Shaping a nanobody to an XRE family regulator

An arginine sits at the end of a helix, just where the chain turns into a loop, offering a binder both a positive charge and a long stem to lie against. It belongs to our target, an XRE family transcriptional regulator from Pseudomonas, possibly one domain of the full protein. The structures here are models, so every effect on binding is a prediction and none is a measurement.

The target sequence: MEESTGNVYQDLGVGDAYEMQTKAEAVMKLAALMETAQMSGIEAAEKLEISLEKLEGMLRVRFRDIPSATISKYLNQISVKEA

The starting nanobody: QVQLQESGGGLVQPGGSLRLSCAASGDDLIVYNEGWYRQAPGHQRELVAVKRLLYPTKYTESVKGRFTISRDNARKMVYLQMNSLKPEDTAVYYCNAVGVNPFSPSDEEYDYWGQGTQVTVSS

A model of the two together, with the target as the first chain:
Amino acid sequence: MEESTGNVYQDLGVGDAYEMQTKAEAVMKLAALMETAQMSGIEAAEKLEISLEKLEGMLRVRFRDIPSATISKYLNQISVKEA
Amino acid sequence: QVQLQESGGGLVQPGGSLRLSCAASGDDLIVYNEGWYRQAPGHQRELVAVKRLLYPTKYTESVKGRFTISRDNARKMVYLQMNSLKPEDTAVYYCNAVGVNPFSPSDEEYDYWGQGTQVTVSS
């Protein structure tokens, strides 16, 4: 069915766009939380247990290959207050 | 689209103080660097102070201890508090912001500048 074949590429494009927007929203929130907490990149990277280089790449929107669930996990990790 | 507008420049005697303000408006970016540059007649534009998202705030050596950069996130304002001003601080001061739009399909870097505000320090 030509209709079914034509929709495959559109469905994939829509899914990718949604995934990318979810990541962008999470990264924006992450950057905002760092500023609100006056947290340096070094402190944030330590709290997330990732390299500063990985954090910088993610904040420079190099996150196409990073799952949205991973970025959401980082957002939750950065939000947790320490005892 | 980010627009930057400086204010607070003027004429001041040596030893005096000024506070420069930079108002930002427009789209939200992830901003890596934001701060102040200056250019005196016959000289190249030079960094004065920059807040950096991932690294400590940086000041050019000649202003350390005298100038302080700060940000008011609620008002989207960046400030440069300039104390103990000297004649060599005379210049046009420019606000600058560098960042990316995470909702863009490209990682194109955006580099925004204000129009400049004159600071003149003379006896």

Numbering runs sequentially along each chain, not by an antibody scheme. That arginine is the target's R60, and the nanobody meets it with Y32 from CDR1 and with V100 and E109 from CDR3. CDR2 lies along the target's helix from L52 to L59, while CDR3 also reaches the helix carrying A24 and M28. All mutations are in the nanobody, and each mutant is compared with the template, the best design so far.

We begin with L to Y at position 54 and P to M at position 102. L54 makes a backbone hydrogen bond with the target's G41 and rests against L55, E56 and L59; P102 covers the target's A24 and M28. Predicted binding is far weaker. The model cannot place this mutant reliably, and either larger side chain could be crowding the interface.

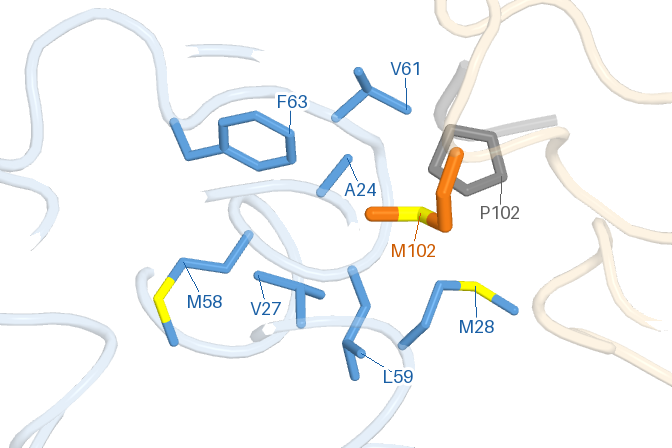
P to M at position 102 near the target's A24, V27 and M28, with the old side chain gray, the new one orange and target residues blue. Here and below, any dashes link polar atoms that lie close in one sampled model; only those that persist from model to model count as bonds in the text.

Next come V to Y at position 100, which touches the target's R60 and V61, and P to A at position 102, over A24 and M28. The pair is predicted to be harmless. Both keep their partners, and Y100 adds a hydrogen bond to R60, while the nanobody's E109 loses its salt bridge there. Gains and losses may cancel; the template stays.

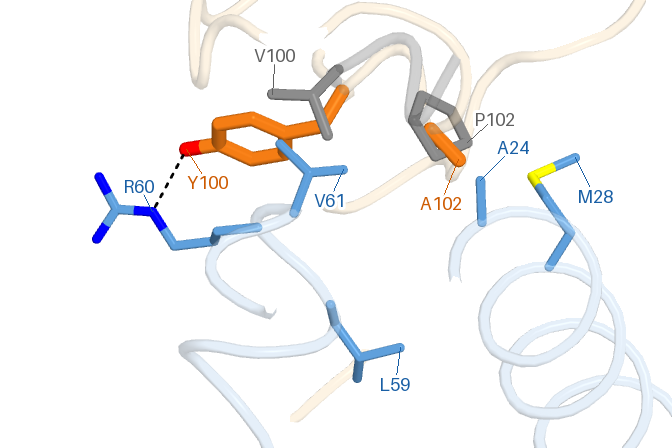
P to A at position 102 and V to Y at position 100, with the target's A24, M28, R60 and V61.

Now try V to R at position 98, a CDR3 residue with no lasting target contact. The mutant scores level with the template and is set aside. The arginine finds no partner either, which probably explains the indifference.

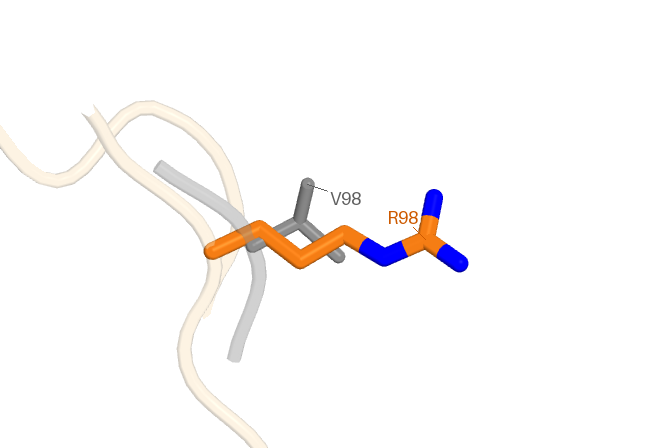
V to R at position 98, with no target residue near enough to draw.

Take I to N at position 30 with L to F at position 54. I30 lies against the target's V27 and M28, and L54 beside its G41. This scores far below the template, with no dependable bound model. Losing a hydrophobic contact and adding a bulky ring are both plausible causes.

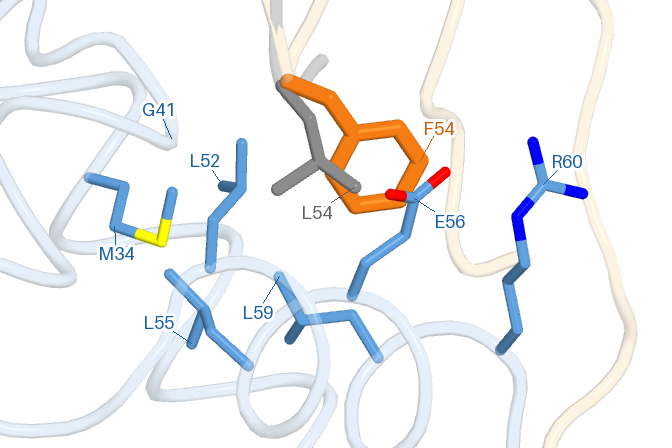
L to F at position 54, with the target's G41, L55, E56 and L59.

What about Y to F at position 32, where the tyrosine leans on the target's R60? This is predicted to be helpful, and the mutant becomes the template. F32 touches L59 as well as R60, and the nanobody's L53 moves from L59 toward E35. Without its hydroxyl, the ring probably settles more easily against the leucine and the arginine's stem.

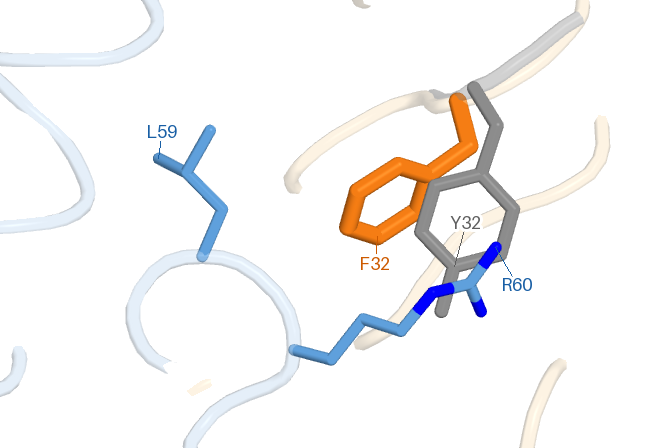
Y to F at position 32, with the target's L59 and R60.

Then comes S to F at position 106, where the serine has no regular partner. Predicted binding is essentially unchanged, so we keep the template. The ring does reach the target's L12, but that peripheral contact apparently adds little.

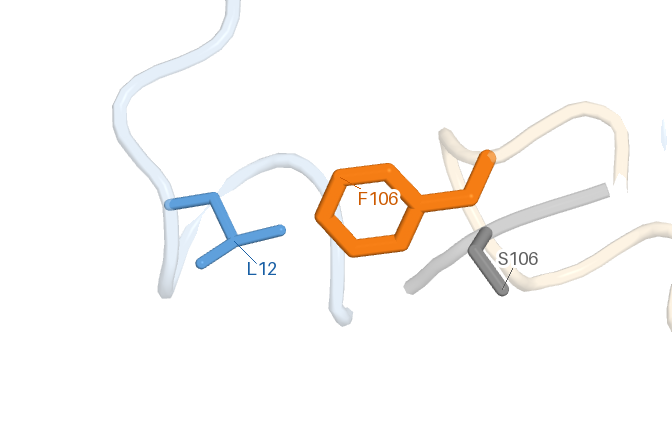
S to F at position 106, with the target's L12.

Here is L to F at position 54 alone, replacing the leucine that nestles against the target's G41, L55 and E56. It is predicted to be very harmful. No convincing complex forms, suggesting that a rigid ring cannot fit where the backbones come close enough to hydrogen-bond.

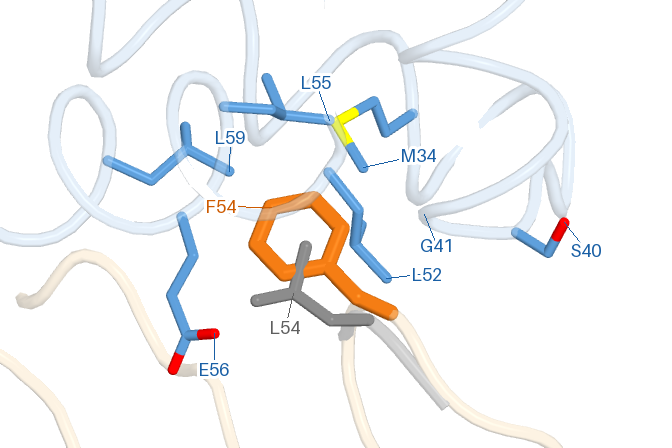
L to F at position 54, laid onto the template's pose, with the target's G41, L55 and E56.

We turn to L to M at position 29 and F to N at position 103. L29 only grazes the target's M28, whereas F103 spreads across Q21, A24, E25 and M28. The mutant scores below the template. M29 remains marginal, and N103 merely brushes A24 and M28. The lost aromatic surface is the likelier cause, though neither mutation is tested alone.

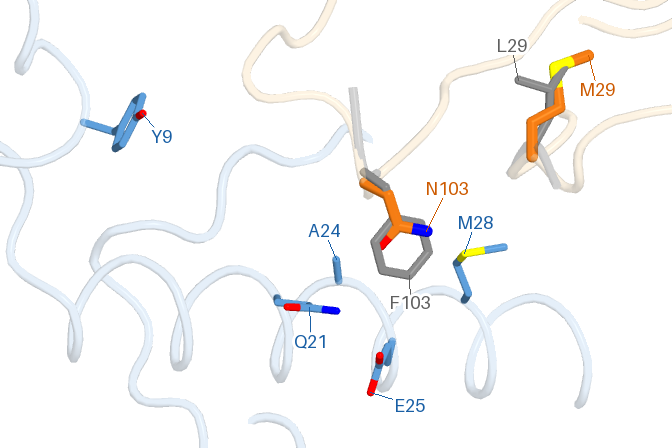
F to N at position 103 and L to M at position 29, with the target's Q21, A24, E25 and M28.

Consider L to V at position 54, beside the target's G41, and P to D at position 102, over its A24 and M28. Predicted binding is much weaker. The nanobody shifts: V54 still touches G41 but lacks the backbone bond, D102 has no stable contact, and I30 leaves its target helix. A shorter side chain and a charge on a nonpolar patch could both contribute.

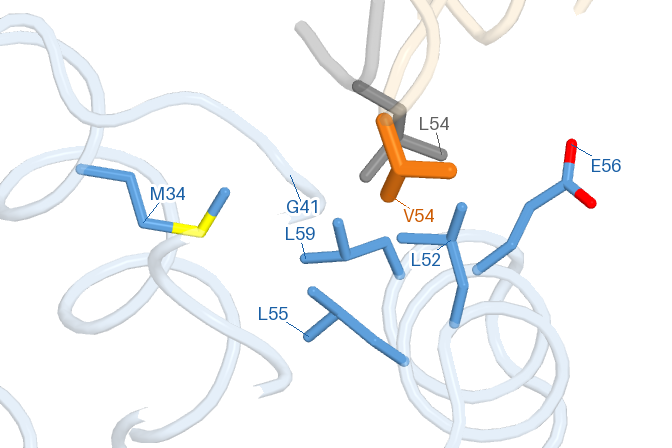
L to V at position 54, with the target's G41, L52, L55 and E56.

One residue along, we have L to W at position 53, which touches the target's M34 and E35. The mutation is predicted to be strongly harmful. W53 reaches A31, M34 and L59, but the nanobody moves, and its L54 loses both the bond to G41 and the contact with L55. The large ring seems to lever its neighbor out of place.

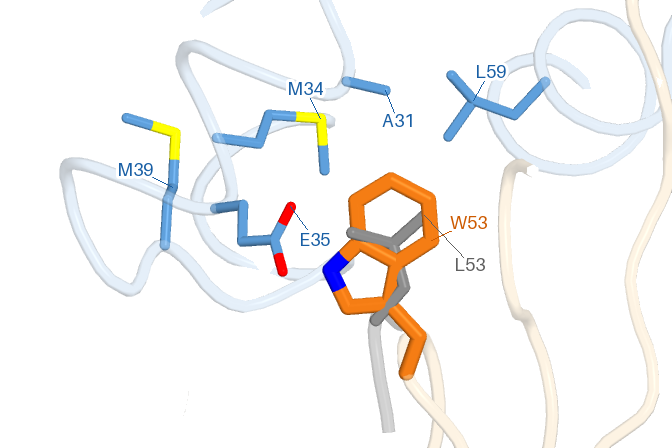
L to W at position 53, with the target's A31, M34, E35 and L59.

Now L to P at position 54 replaces the residue whose backbone pairs with the target's G41. It scores far below the template, and its placement is uncertain. Proline has no amide hydrogen and constrains the loop, so it may spoil that pairing as well as the leucine's packing.

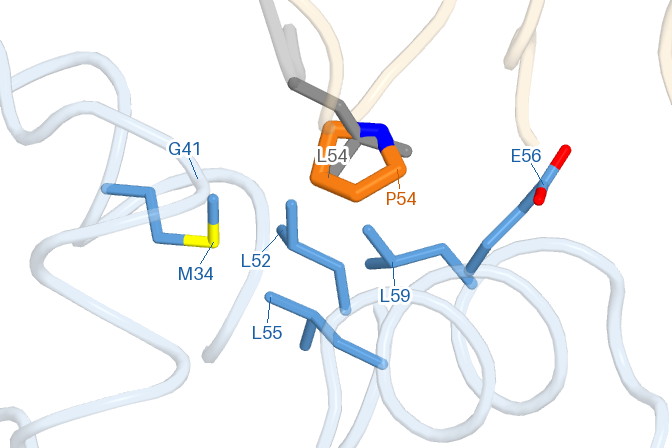
L to P at position 54, with the target's G41, L55 and E56.

Next, L to S at position 54, again beside the target's G41, joins V to R at position 100, which rests on R60. Predicted binding is weaker. In a shifted arrangement, S54 touches only L59, while R100 hydrogen-bonds to the backbone of V61 and lies against R62. These new contacts apparently cannot replace the original seating.

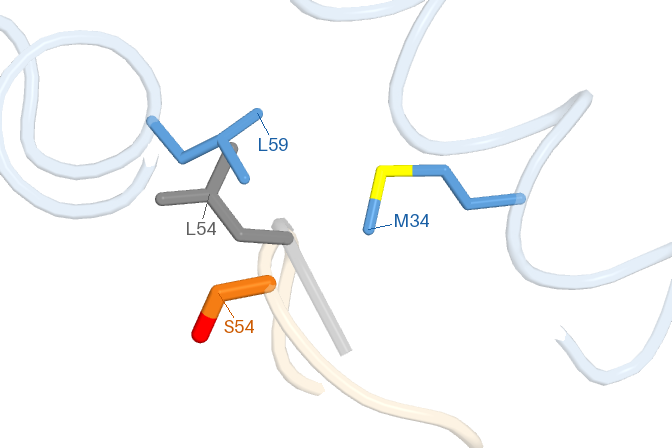
L to S at position 54, with the template laid onto the new pose and the target's M34 and L59.

We pair D to N at position 28, which touches the target's M28, with V to R at position 98, which has no steady partner. This mutant scores above the template and replaces it. N28 only skims M28, and R98 still contacts nothing consistently, so contacts do not explain the gain. Both mutations make the nanobody more positive, which may suit an acidic target. R98 alone made no difference on an earlier template, hinting at N28 or the combination.

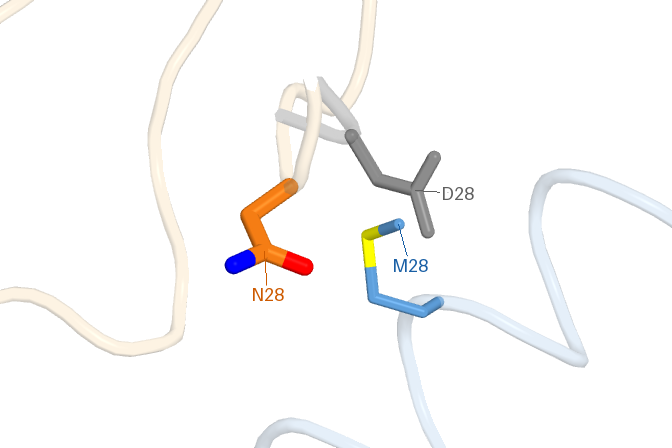
D to N at position 28, with the target's M28.

From here, take F to D at position 32 and D to M at position 107. F32 covers the target's L59 and R60, and D107 forms a salt bridge with its R62. The pair is predicted to be very harmful. D32 gains a salt bridge to R60 and M107 touches V61, but that seems poor compensation for losing both the ring and the bridge to R62.

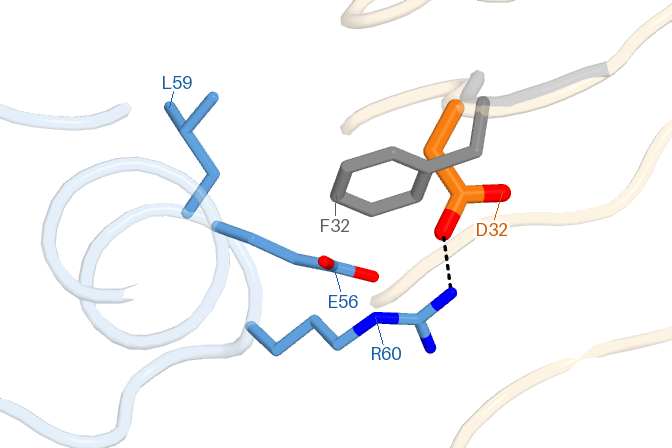
F to D at position 32, with the target's E56, L59 and R60.

Now combine L to Y at position 54, by the target's G41, with P to V at position 102, on its A24 and M28. Predicted binding is far weaker. Y54 bonds to the backbone of I42 and to R60, leaving G41 to the nanobody's L53, while V102 adds a backbone bond to the target's Y9. CDR2 appears to slip out of register, perhaps to accommodate the ring.

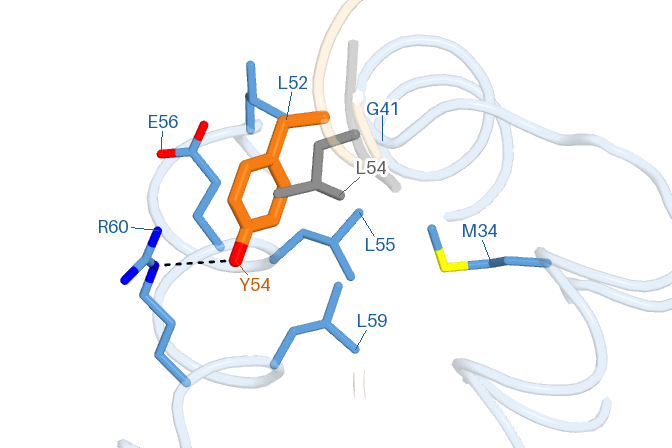
L to Y at position 54, with the target's G41, E56, L59 and R60.

What does P to V at position 102 do alone, over the target's A24 and M28? It scores below the template, though less drastically than the pair. V102 keeps those contacts and adds Y9 and V61, yet the nanobody's L54 loses L55. Since alanine was tolerated here alongside Y100, valine's branched shape may matter more than the missing proline ring.

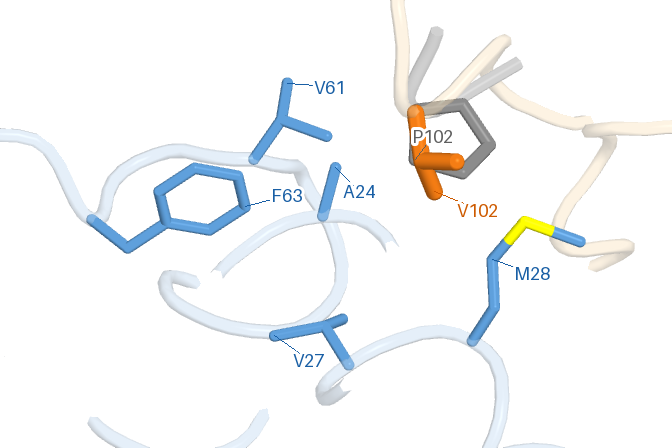
P to V at position 102, with the target's A24, M28 and V61.

Take F to G at position 32, on the target's L59 and R60, with E to D at position 109, which forms a salt bridge to R60. Together they are predicted to be severely harmful, and no trustworthy complex emerges. Removing the ring and shortening the acid may loosen the hold on R60 from both sides.

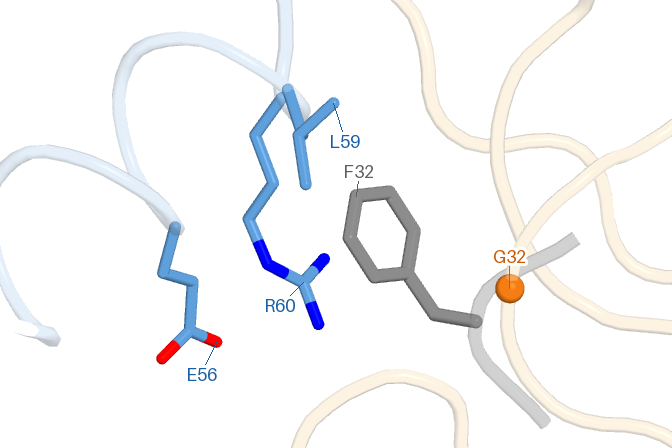
F to G at position 32, laid onto the template's pose, with the target's L59 and R60.

Then we have F to K at position 32 and F to Y at position 103, rings that cover the target's L59 and R60 and its Q21 to M28 stretch, respectively. The mutant scores far below the template. K32 puts a positive charge near R60, Y103 loses M28, and the nanobody's R71 loses its salt bridge to the target's E35. Repulsion and lost packing are likely causes, but we cannot divide the blame.

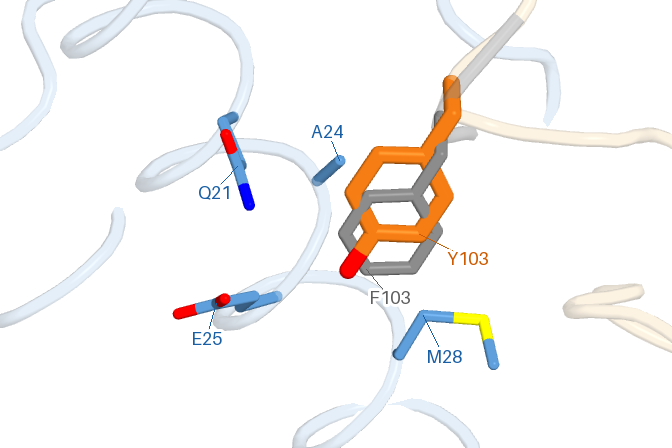
F to Y at position 103, with the target's Q21, A24, E25 and M28.

The best design therefore carries Y to F at position 32, D to N at position 28 and V to R at position 98. Its predicted binding is much stronger than at the start, with moderate confidence in the modeled interface.

The final sequence: QVQLQESGGGLVQPGGSLRLSCAASGDNLIVFNEGWYRQAPGHQRELVAVKRLLYPTKYTESVKGRFTISRDNARKMVYLQMNSLKPEDTAVYYCNARGVNPFSPSDEEYDYWGQGTQVTVSS

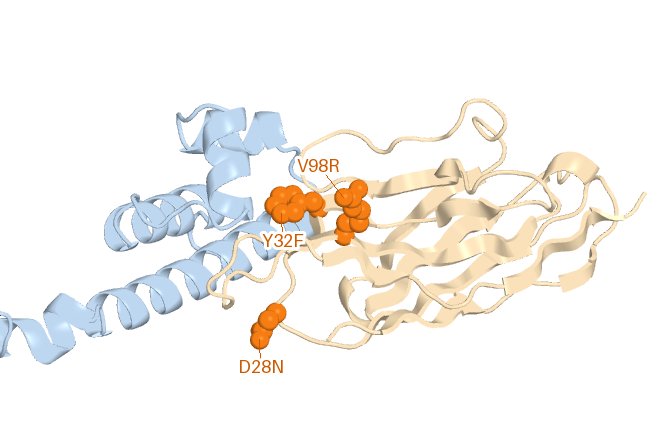
The final complex, with the target pale blue, the nanobody pale orange and the mutated side chains as orange spheres.

So what does this target want? The predictions favor leucine at position 54, its backbone bonded to the target's G41, with another leucine at 53. They favor phenylalanine at 32 against the target's L59 and R60. Over the target's M28 helix, they favor keeping isoleucine at 30, a compact residue such as proline at 102 and phenylalanine at 103, though the evidence for 30 and 103 comes from paired mutations. Around that core, the best model has salt bridges from the nanobody's E109, D107 and R71 to the target's R60, R62 and E35, respectively, and retains N28 and R98.

The predictions argue against tryptophan at 53, rings or proline at 54 and valine at 102, and, less directly, against smaller residues at 54 and charge or glycine at 32. They give little reward for extra contacts, especially those that unseat CDR2.